The target is a bacterial SnoaL-like domain-containing protein.

Target sequence: MSHAATAVRPRSTEAVLRNHLRAATVGVDAVMQDYTDRSVLITHDATYCGLPEIRRFFTALFSELPAGFFDAMKINRQEIIGEVAYILWERRPIVSRATDTFVVRNGTILFQTFTSASSD

Starting minibinder sequence: HREPNFTEEEIELLLSLEEEVKKRMAEGKTAAKVILEFIKKDPKLKEFKKKYVSGIGIVPAMFYYIRVARKQYDERQ

Predicted complex (target, then binder):
Amino acid sequence: MSHAATAVRPRSTEAVLRNHLRAATVGVDAVMQDYTDRSVLITHDATYCGLPEIRRFFTALFSELPAGFFDAMKINRQEIIGEVAYILWERRPIVSRATDTFVVRNGTILFQTFTSASSD
Amino acid sequence: HREPNFTEEEIELLLSLEEEVKKRMAEGKTAAKVILEFIKKDPKLKEFKKKYVSGIGIVPAMFYYIRVARKQYDERQ
């Protein structure tokens, strides 16, 4: 359907993913625009539910990473199927391999998984 | 099921780290910097990180594990 005749449409899954990757190069406040209080972020260590927990996660993560970390991110694979987006990426030498899966609804991330492996 | 079941040694290690973080934060240091420094210099924390943290996100993982250790300490009293 090319255009809805009525309301402004929520961002597509692809648009949300694209914005999220850009926001990671900007900082925590930009990243947080893609989440709601219903969002859940799952890492191999812990689960973060809602805006305060997800913000604490990103604040802590960005505090340990060097400036420009996500600017050098290389996306090796991207899949978008309906509301689901998947990326496989690296940022060597620190991250040899990482994946994220996103479930996007109503223009925001409802669920996300994030797993990474370090070279060292 | 996803929470590790920490040994008493691991609980003591994590709660001791929490106290050092609080102390150094009162001196103006950031919690993240303190955690990373202690992981580098303390062999027991280095081994803990090796066992329980497998990627980037060390600091958020350590915050979570400290919370779990506090919970388990309280439960075992």

All structures and changes in binding described here are computed, and none has been measured.

The G57A/Y65L variant is predicted to leave the binder less able to bind the target. Binder G57, in the loop before helix 4, gives up a backbone hydrogen bond to target E64, and the alanine lies against target F57 instead. On helix 4, leucine cannot replace the hydrogen bond from Y65 to target D45. The binder's loop gains backbone bonds to target D45, but its I56 leaves target L61, L65 and F69, suggesting a costly shift. The starting design is kept.

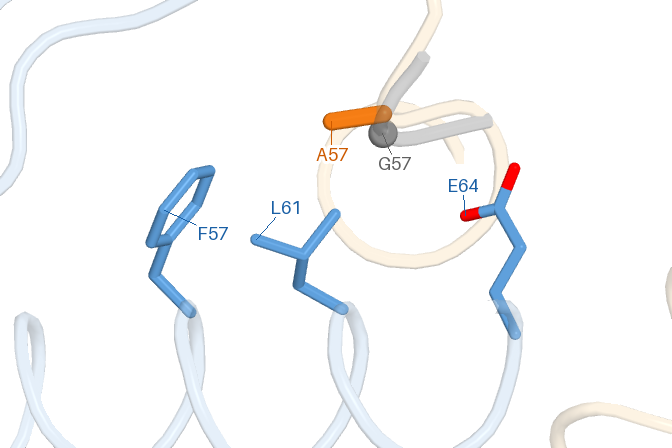
G57A beside target F57, L61 and E64, with the old side chain in gray, the new one in orange and target residues in blue, as in all close-ups. Here and below, any dashes link polar atoms that lie close in one sampled model; only those that persist from model to model count as bonds in the text.

For Y52D/P60N, the prediction is sharply reduced binding. Binder Y52, on helix 3, only grazes target D45, whereas P60, on helix 4, nestles against target F57, A60 and L61. The variant cannot be placed reliably on the target. Asparagine may be too polar for that hydrophobic patch, and aspartate may be repelled by target D45. Neither swap is kept.

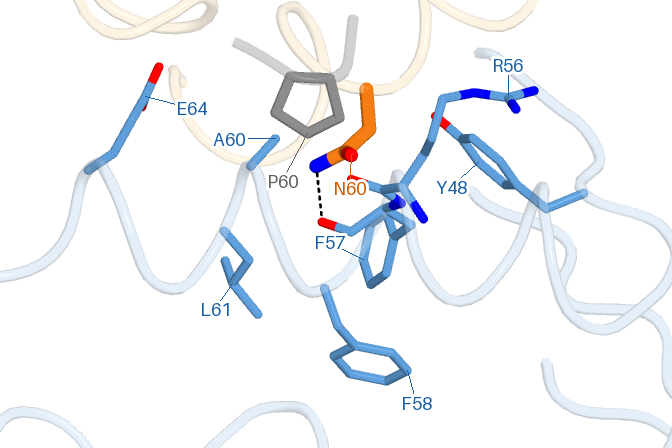
P60N with target F57, A60 and L61.

With I56N/P60T, predicted affinity falls steeply relative to the best design so far. Binder I56 reaches from the loop into a hydrophobic pocket formed by target L61, L65, F69, V95 and F114, while its backbone bonds to target S116. No dependable binding mode remains, plausibly because both this pocket and the patch beneath binder P60 are offered polar groups.

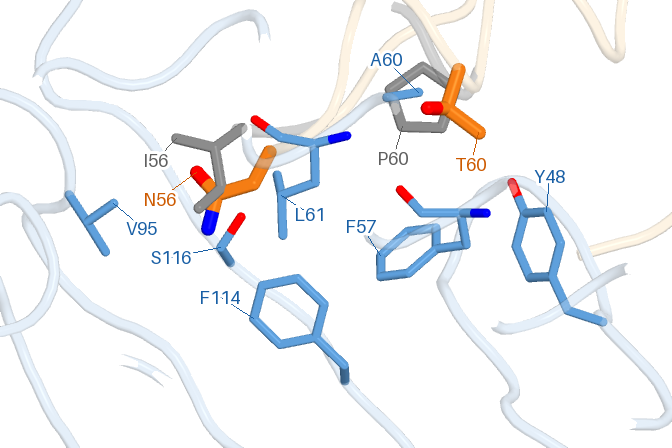
I56N/P60T laid onto the earlier design's pose, with target F57, L61, V95 and F114.

The I56K/V59D variant is expected to be far less able to bind. Binder V59, on helix 4, rests against target A60 and E64 and makes a backbone hydrogen bond to the latter. The variant's placement is uncertain, but burying lysine in the hydrophobic pocket and setting aspartate beside a glutamate would both be unfavorable.

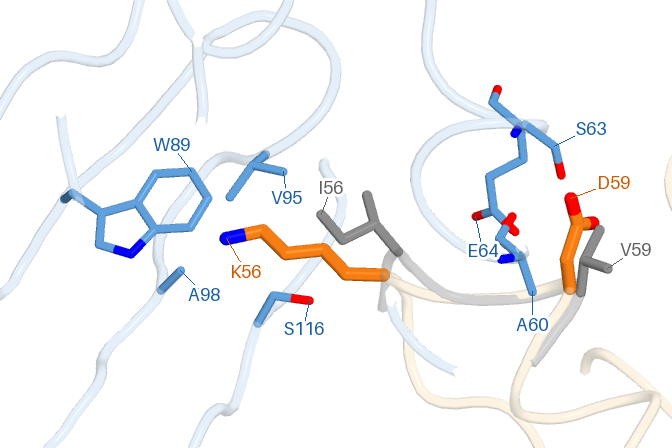
I56K/V59D laid onto the earlier design's pose, with target A60, E64, W89 and V95.

The prediction for I58L/P60V is much weaker binding. Binder I58, on helix 4, bonds to target E64 through its backbone, which leucine could also do, and valine keeps position 60 nonpolar. Even so, the complex is not modelled with confidence. Hydrophobicity alone seems insufficient, and proline's ring may help shape the first turn of the helix, although the leucine could also contribute to the loss.

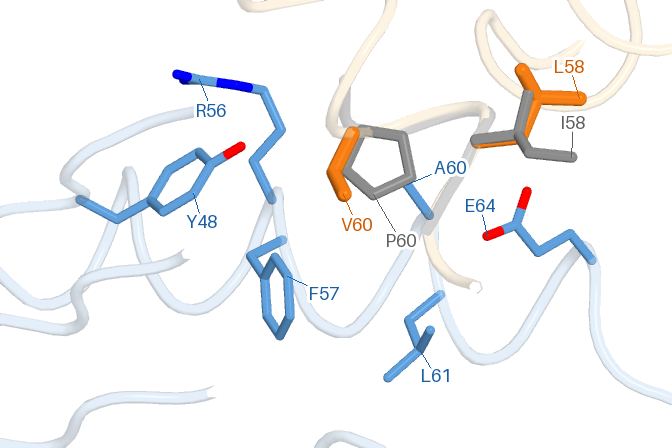
I58L/P60V with target F57, A60, L61 and E64.

For G55S/I56F/A61Y, computed affinity drops a long way. In the binder, loop residue G55 skims target S116, A117 and S118, I56 fills the pocket, and A61 on helix 4 touches target D45. Each swap adds bulk, and no reliable arrangement emerges. Crowding is a plausible cause, though it cannot be assigned to one position.

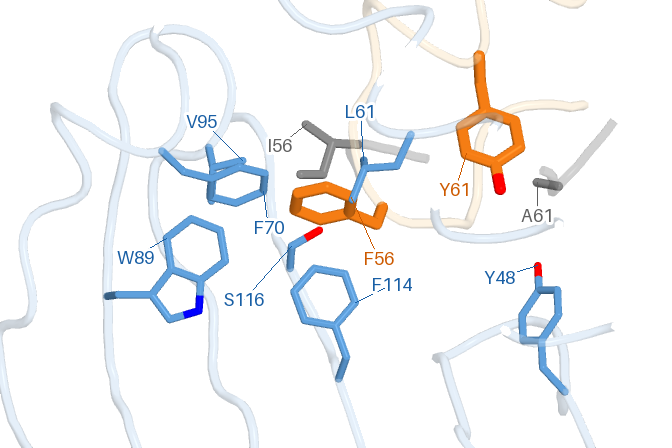
I56F/A61Y with target Y48, L61, W89, V95 and F114.

The G55V/G57A variant is predicted to be much less able to bind. These glycines flank binder I56, one near target S116 and the other bonded to target E64, and without them the binder has no well-defined position. G57A still allowed a modelled complex alongside Y65L, so valine at 55, or the loss of both glycines, may prevent the loop from adopting the shape it needs.

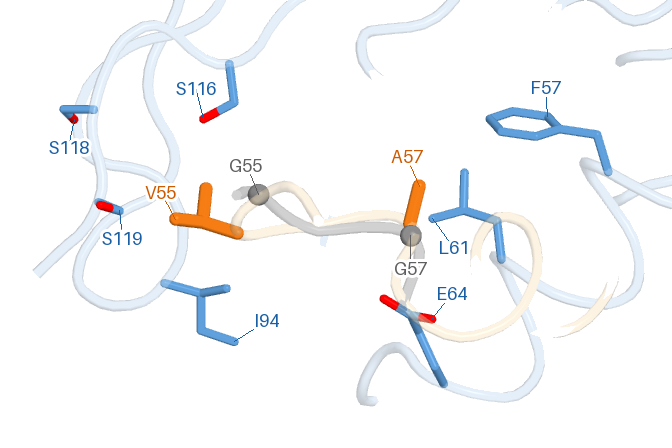
G55V/G57A with target F57, E64, S116 and S118.

For G57A/P60V, the computed result is a large loss of binding. The binder's original glycine bonds to target E64, and its proline covers target F57, A60 and L61. As with the earlier P60V design, the variant cannot be positioned with confidence. This points toward a need for proline, though P60V has a companion swap in both cases.

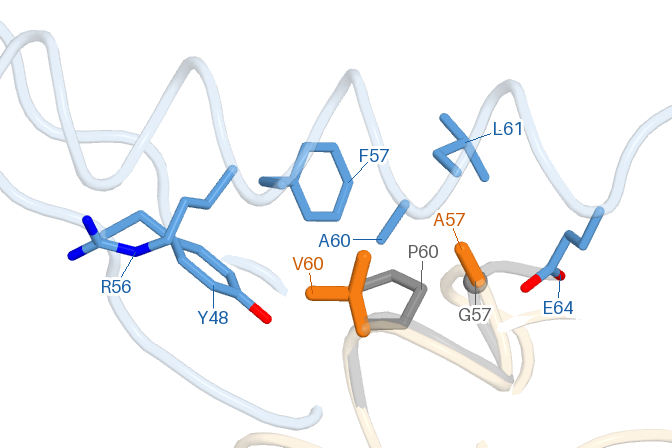
G57A/P60V laid onto the earlier design's pose, with target F57, A60, L61 and E64.

With E19K/V53I, predicted affinity rises. Binder position 19, on helix 1, has no lasting contact with the target before or after, and loop position 53 only brushes target D45 as either valine or isoleucine. Binder A32, on helix 2, newly meets target S63. A small adjustment of the binder's fold is possible, but the contacts at the swapped positions do not explain the gain. Both swaps are carried forward in the best design so far.

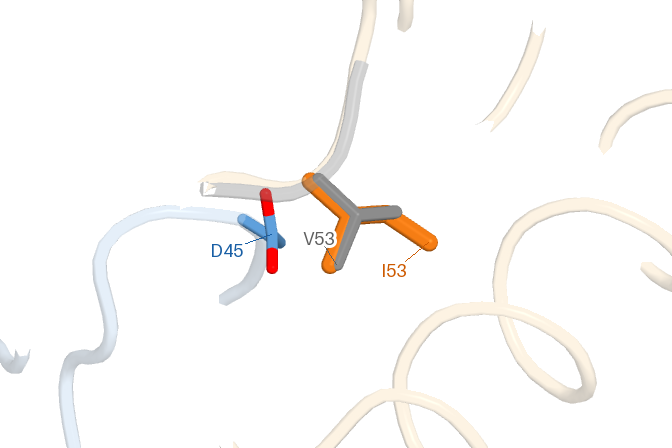
V53I with target D45.

The S54L/P60I/Y64M variant is expected to be far less able to bind. Binder S54 lies lightly against target H44 and the strand at S116, while Y64 on helix 4 rests on target A46. The swaps remove a small polar loop residue, the proline and an aromatic ring together, and no trustworthy complex results. Losing proline again may be enough, but the effects cannot be separated.

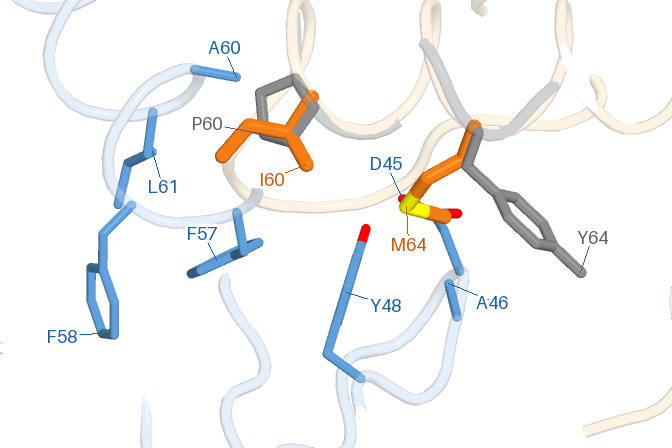
P60I/Y64M laid onto the earlier design's pose, with target A46, F57, A60 and L61.

The prediction for A26K/A61S/F63E is enhanced binding. At binder position 61, serine turns a simple contact with target D45 into a hydrogen bond, a good match of small hydroxyl to carboxylate. Binder S54 also gains a backbone bond to target H44, and binder Y65 settles against target D45. On helix 4, E63 retains little of the phenylalanine's contact with target A60, and position 26 on helix 1 stays clear of the target. The serine is the most evident explanation, but it is not tested alone. All three swaps are carried forward.

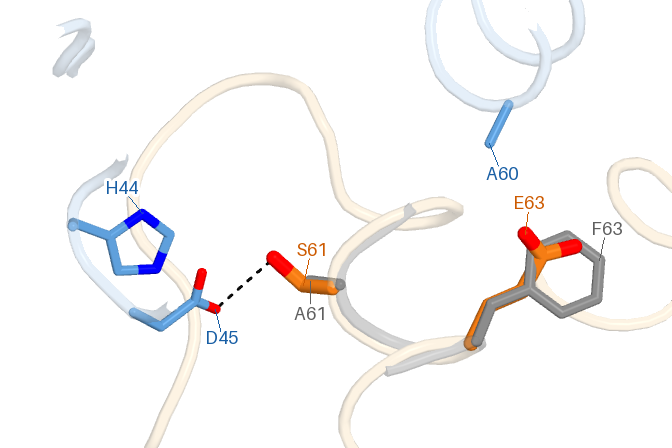
A61S/F63E with target H44, D45 and A60.

For A32G/I58V/V59I, predicted affinity falls far below that of the best design so far. Glycine removes the contact between binder position 32 and target S63, and may also loosen helix 2. Binder positions 58 and 59 keep their backbone bonds and their contacts with target E64, and 59 still touches target A60, so any cost there is not evident from the contacts.

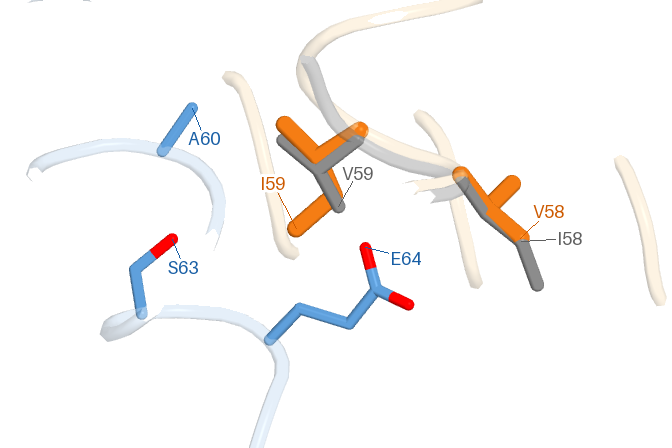
I58V/V59I with target A60, S63 and E64.

The A32S/Y52L/Y64H variant is modelled as much less able to bind. Binder S32 and H64 still touch target S63 and A46, respectively, but L52 lacks the backbone hydrogen bond that Y52 now makes to target H44. Binder S54 also loses its bonds to target H44 and S116, and binder I58 no longer rests against target E64. The tyrosine at 52 may help position the loop, although the other swaps could share responsibility.

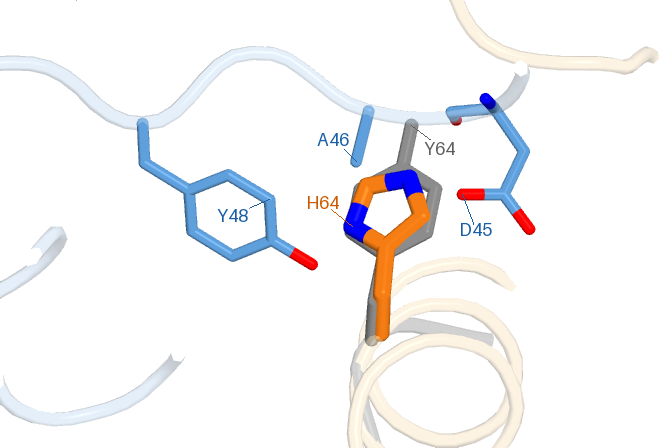
Y64H with target D45, A46 and Y48.

For I53V/I58V, the prediction is reduced binding. Binder position 53, back to its original valine, remains marginal to the interface, and V58 keeps the isoleucine's interactions with target E64. However, binder S54 trades its bonds to target H44 and S116 for bonds to target D45, and binder I56 loses touch with target L65. The larger isoleucines may support the loop indirectly.

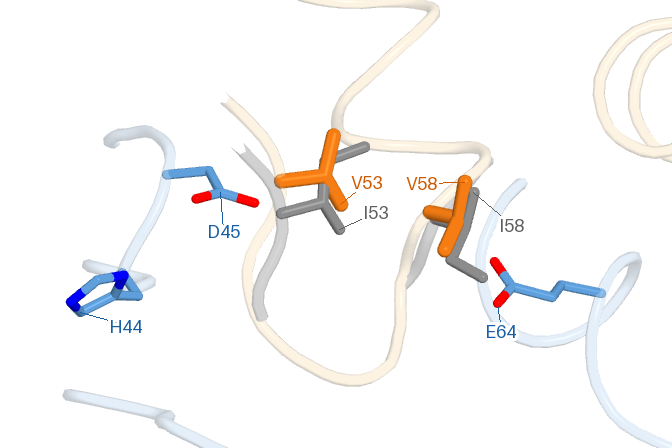
I53V/I58V with target H44, D45 and E64.

With L36Y/E63D, computed affinity falls sharply. On binder helix 2, tyrosine keeps the leucine's contact with target E64 and adds a hydrogen bond, while position 63 shifts its faint contact from target A60 to R56. Binder R67 comes against the similarly charged target R56, binder S54 loses its bonds to target H44 and S116, and binder I56 leaves target L65. The added bond apparently does not make up for a displaced loop.

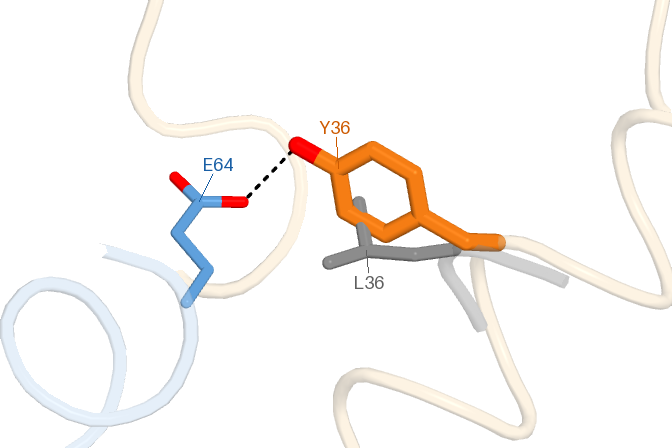
L36Y with target E64.

The F6L/F38E variant is predicted to be better able to bind. Neither binder position 6, in the N-terminal loop, nor position 38, on helix 2, makes a persistent target contact before or after. The contacts therefore do not explain the gain, which may arise within the binder itself. Both swaps are kept.

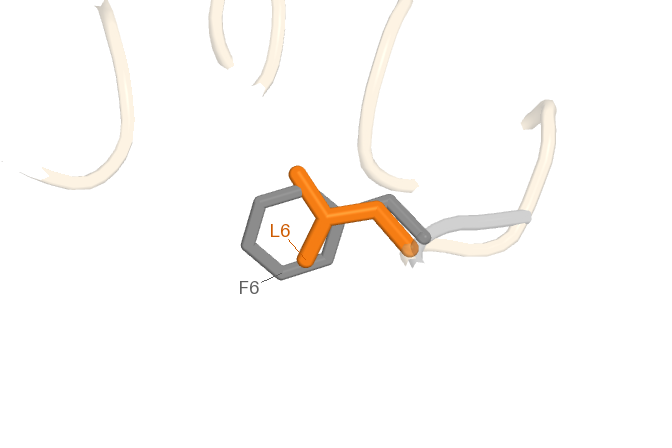
F6L, with no target residue close enough to be drawn.

This last design is the best overall, carrying F6L/E19K/A26K/F38E/V53I/A61S/F63E. It is predicted to bind far better than the starting design, and its interface is modelled with confidence.

Final sequence: HREPNLTEEEIELLLSLEKEVKKRMKEGKTAAKVILEEIKKDPKLKEFKKKYISGIGIVPSMEYYIRVARKQYDERQ

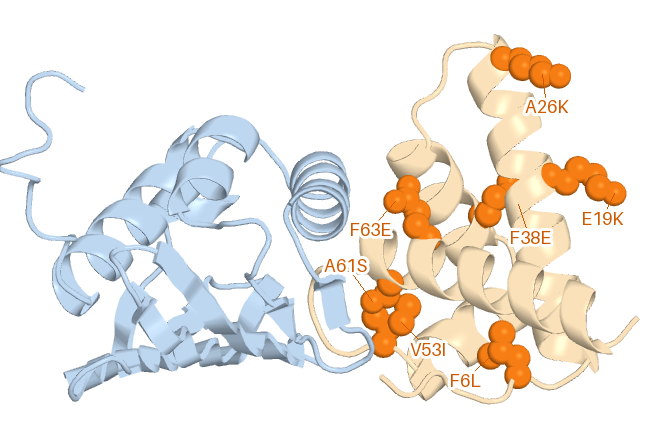
The final complex, with the target in pale blue, the binder in pale orange and side chains that differ from the start as orange spheres.

The predictions favor an interface built on the binder's central loop and the start of helix 4. Isoleucine at binder position 56 fills the pocket of target L61, L65, F69, V95 and F114, and proline at 60 covers target F57, A60 and L61. Glycines at 55 and 57 suit the loop, with the backbone of 55 and 56 bonding to target S116 and that of 57 to 59 bonding to target E64. Branched nonpolar side chains are favored at binder positions 53, 58 and 59.

Around this core, the predictions favor hydroxyl groups at binder S61 and Y65 for target D45, and binder Y52 and S54 placed to bond with target H44, with the serine also reaching target S116. Binder Y64 rests on target A46, and binder A32 on target S63. They disfavor designs that put polar, charged or aromatic residues at binder position 56, replace P60, add bulk at the loop glycines, or gain a peripheral hydrogen bond while displacing the loop. Since every design combines swaps, these preferences for individual positions remain inferences.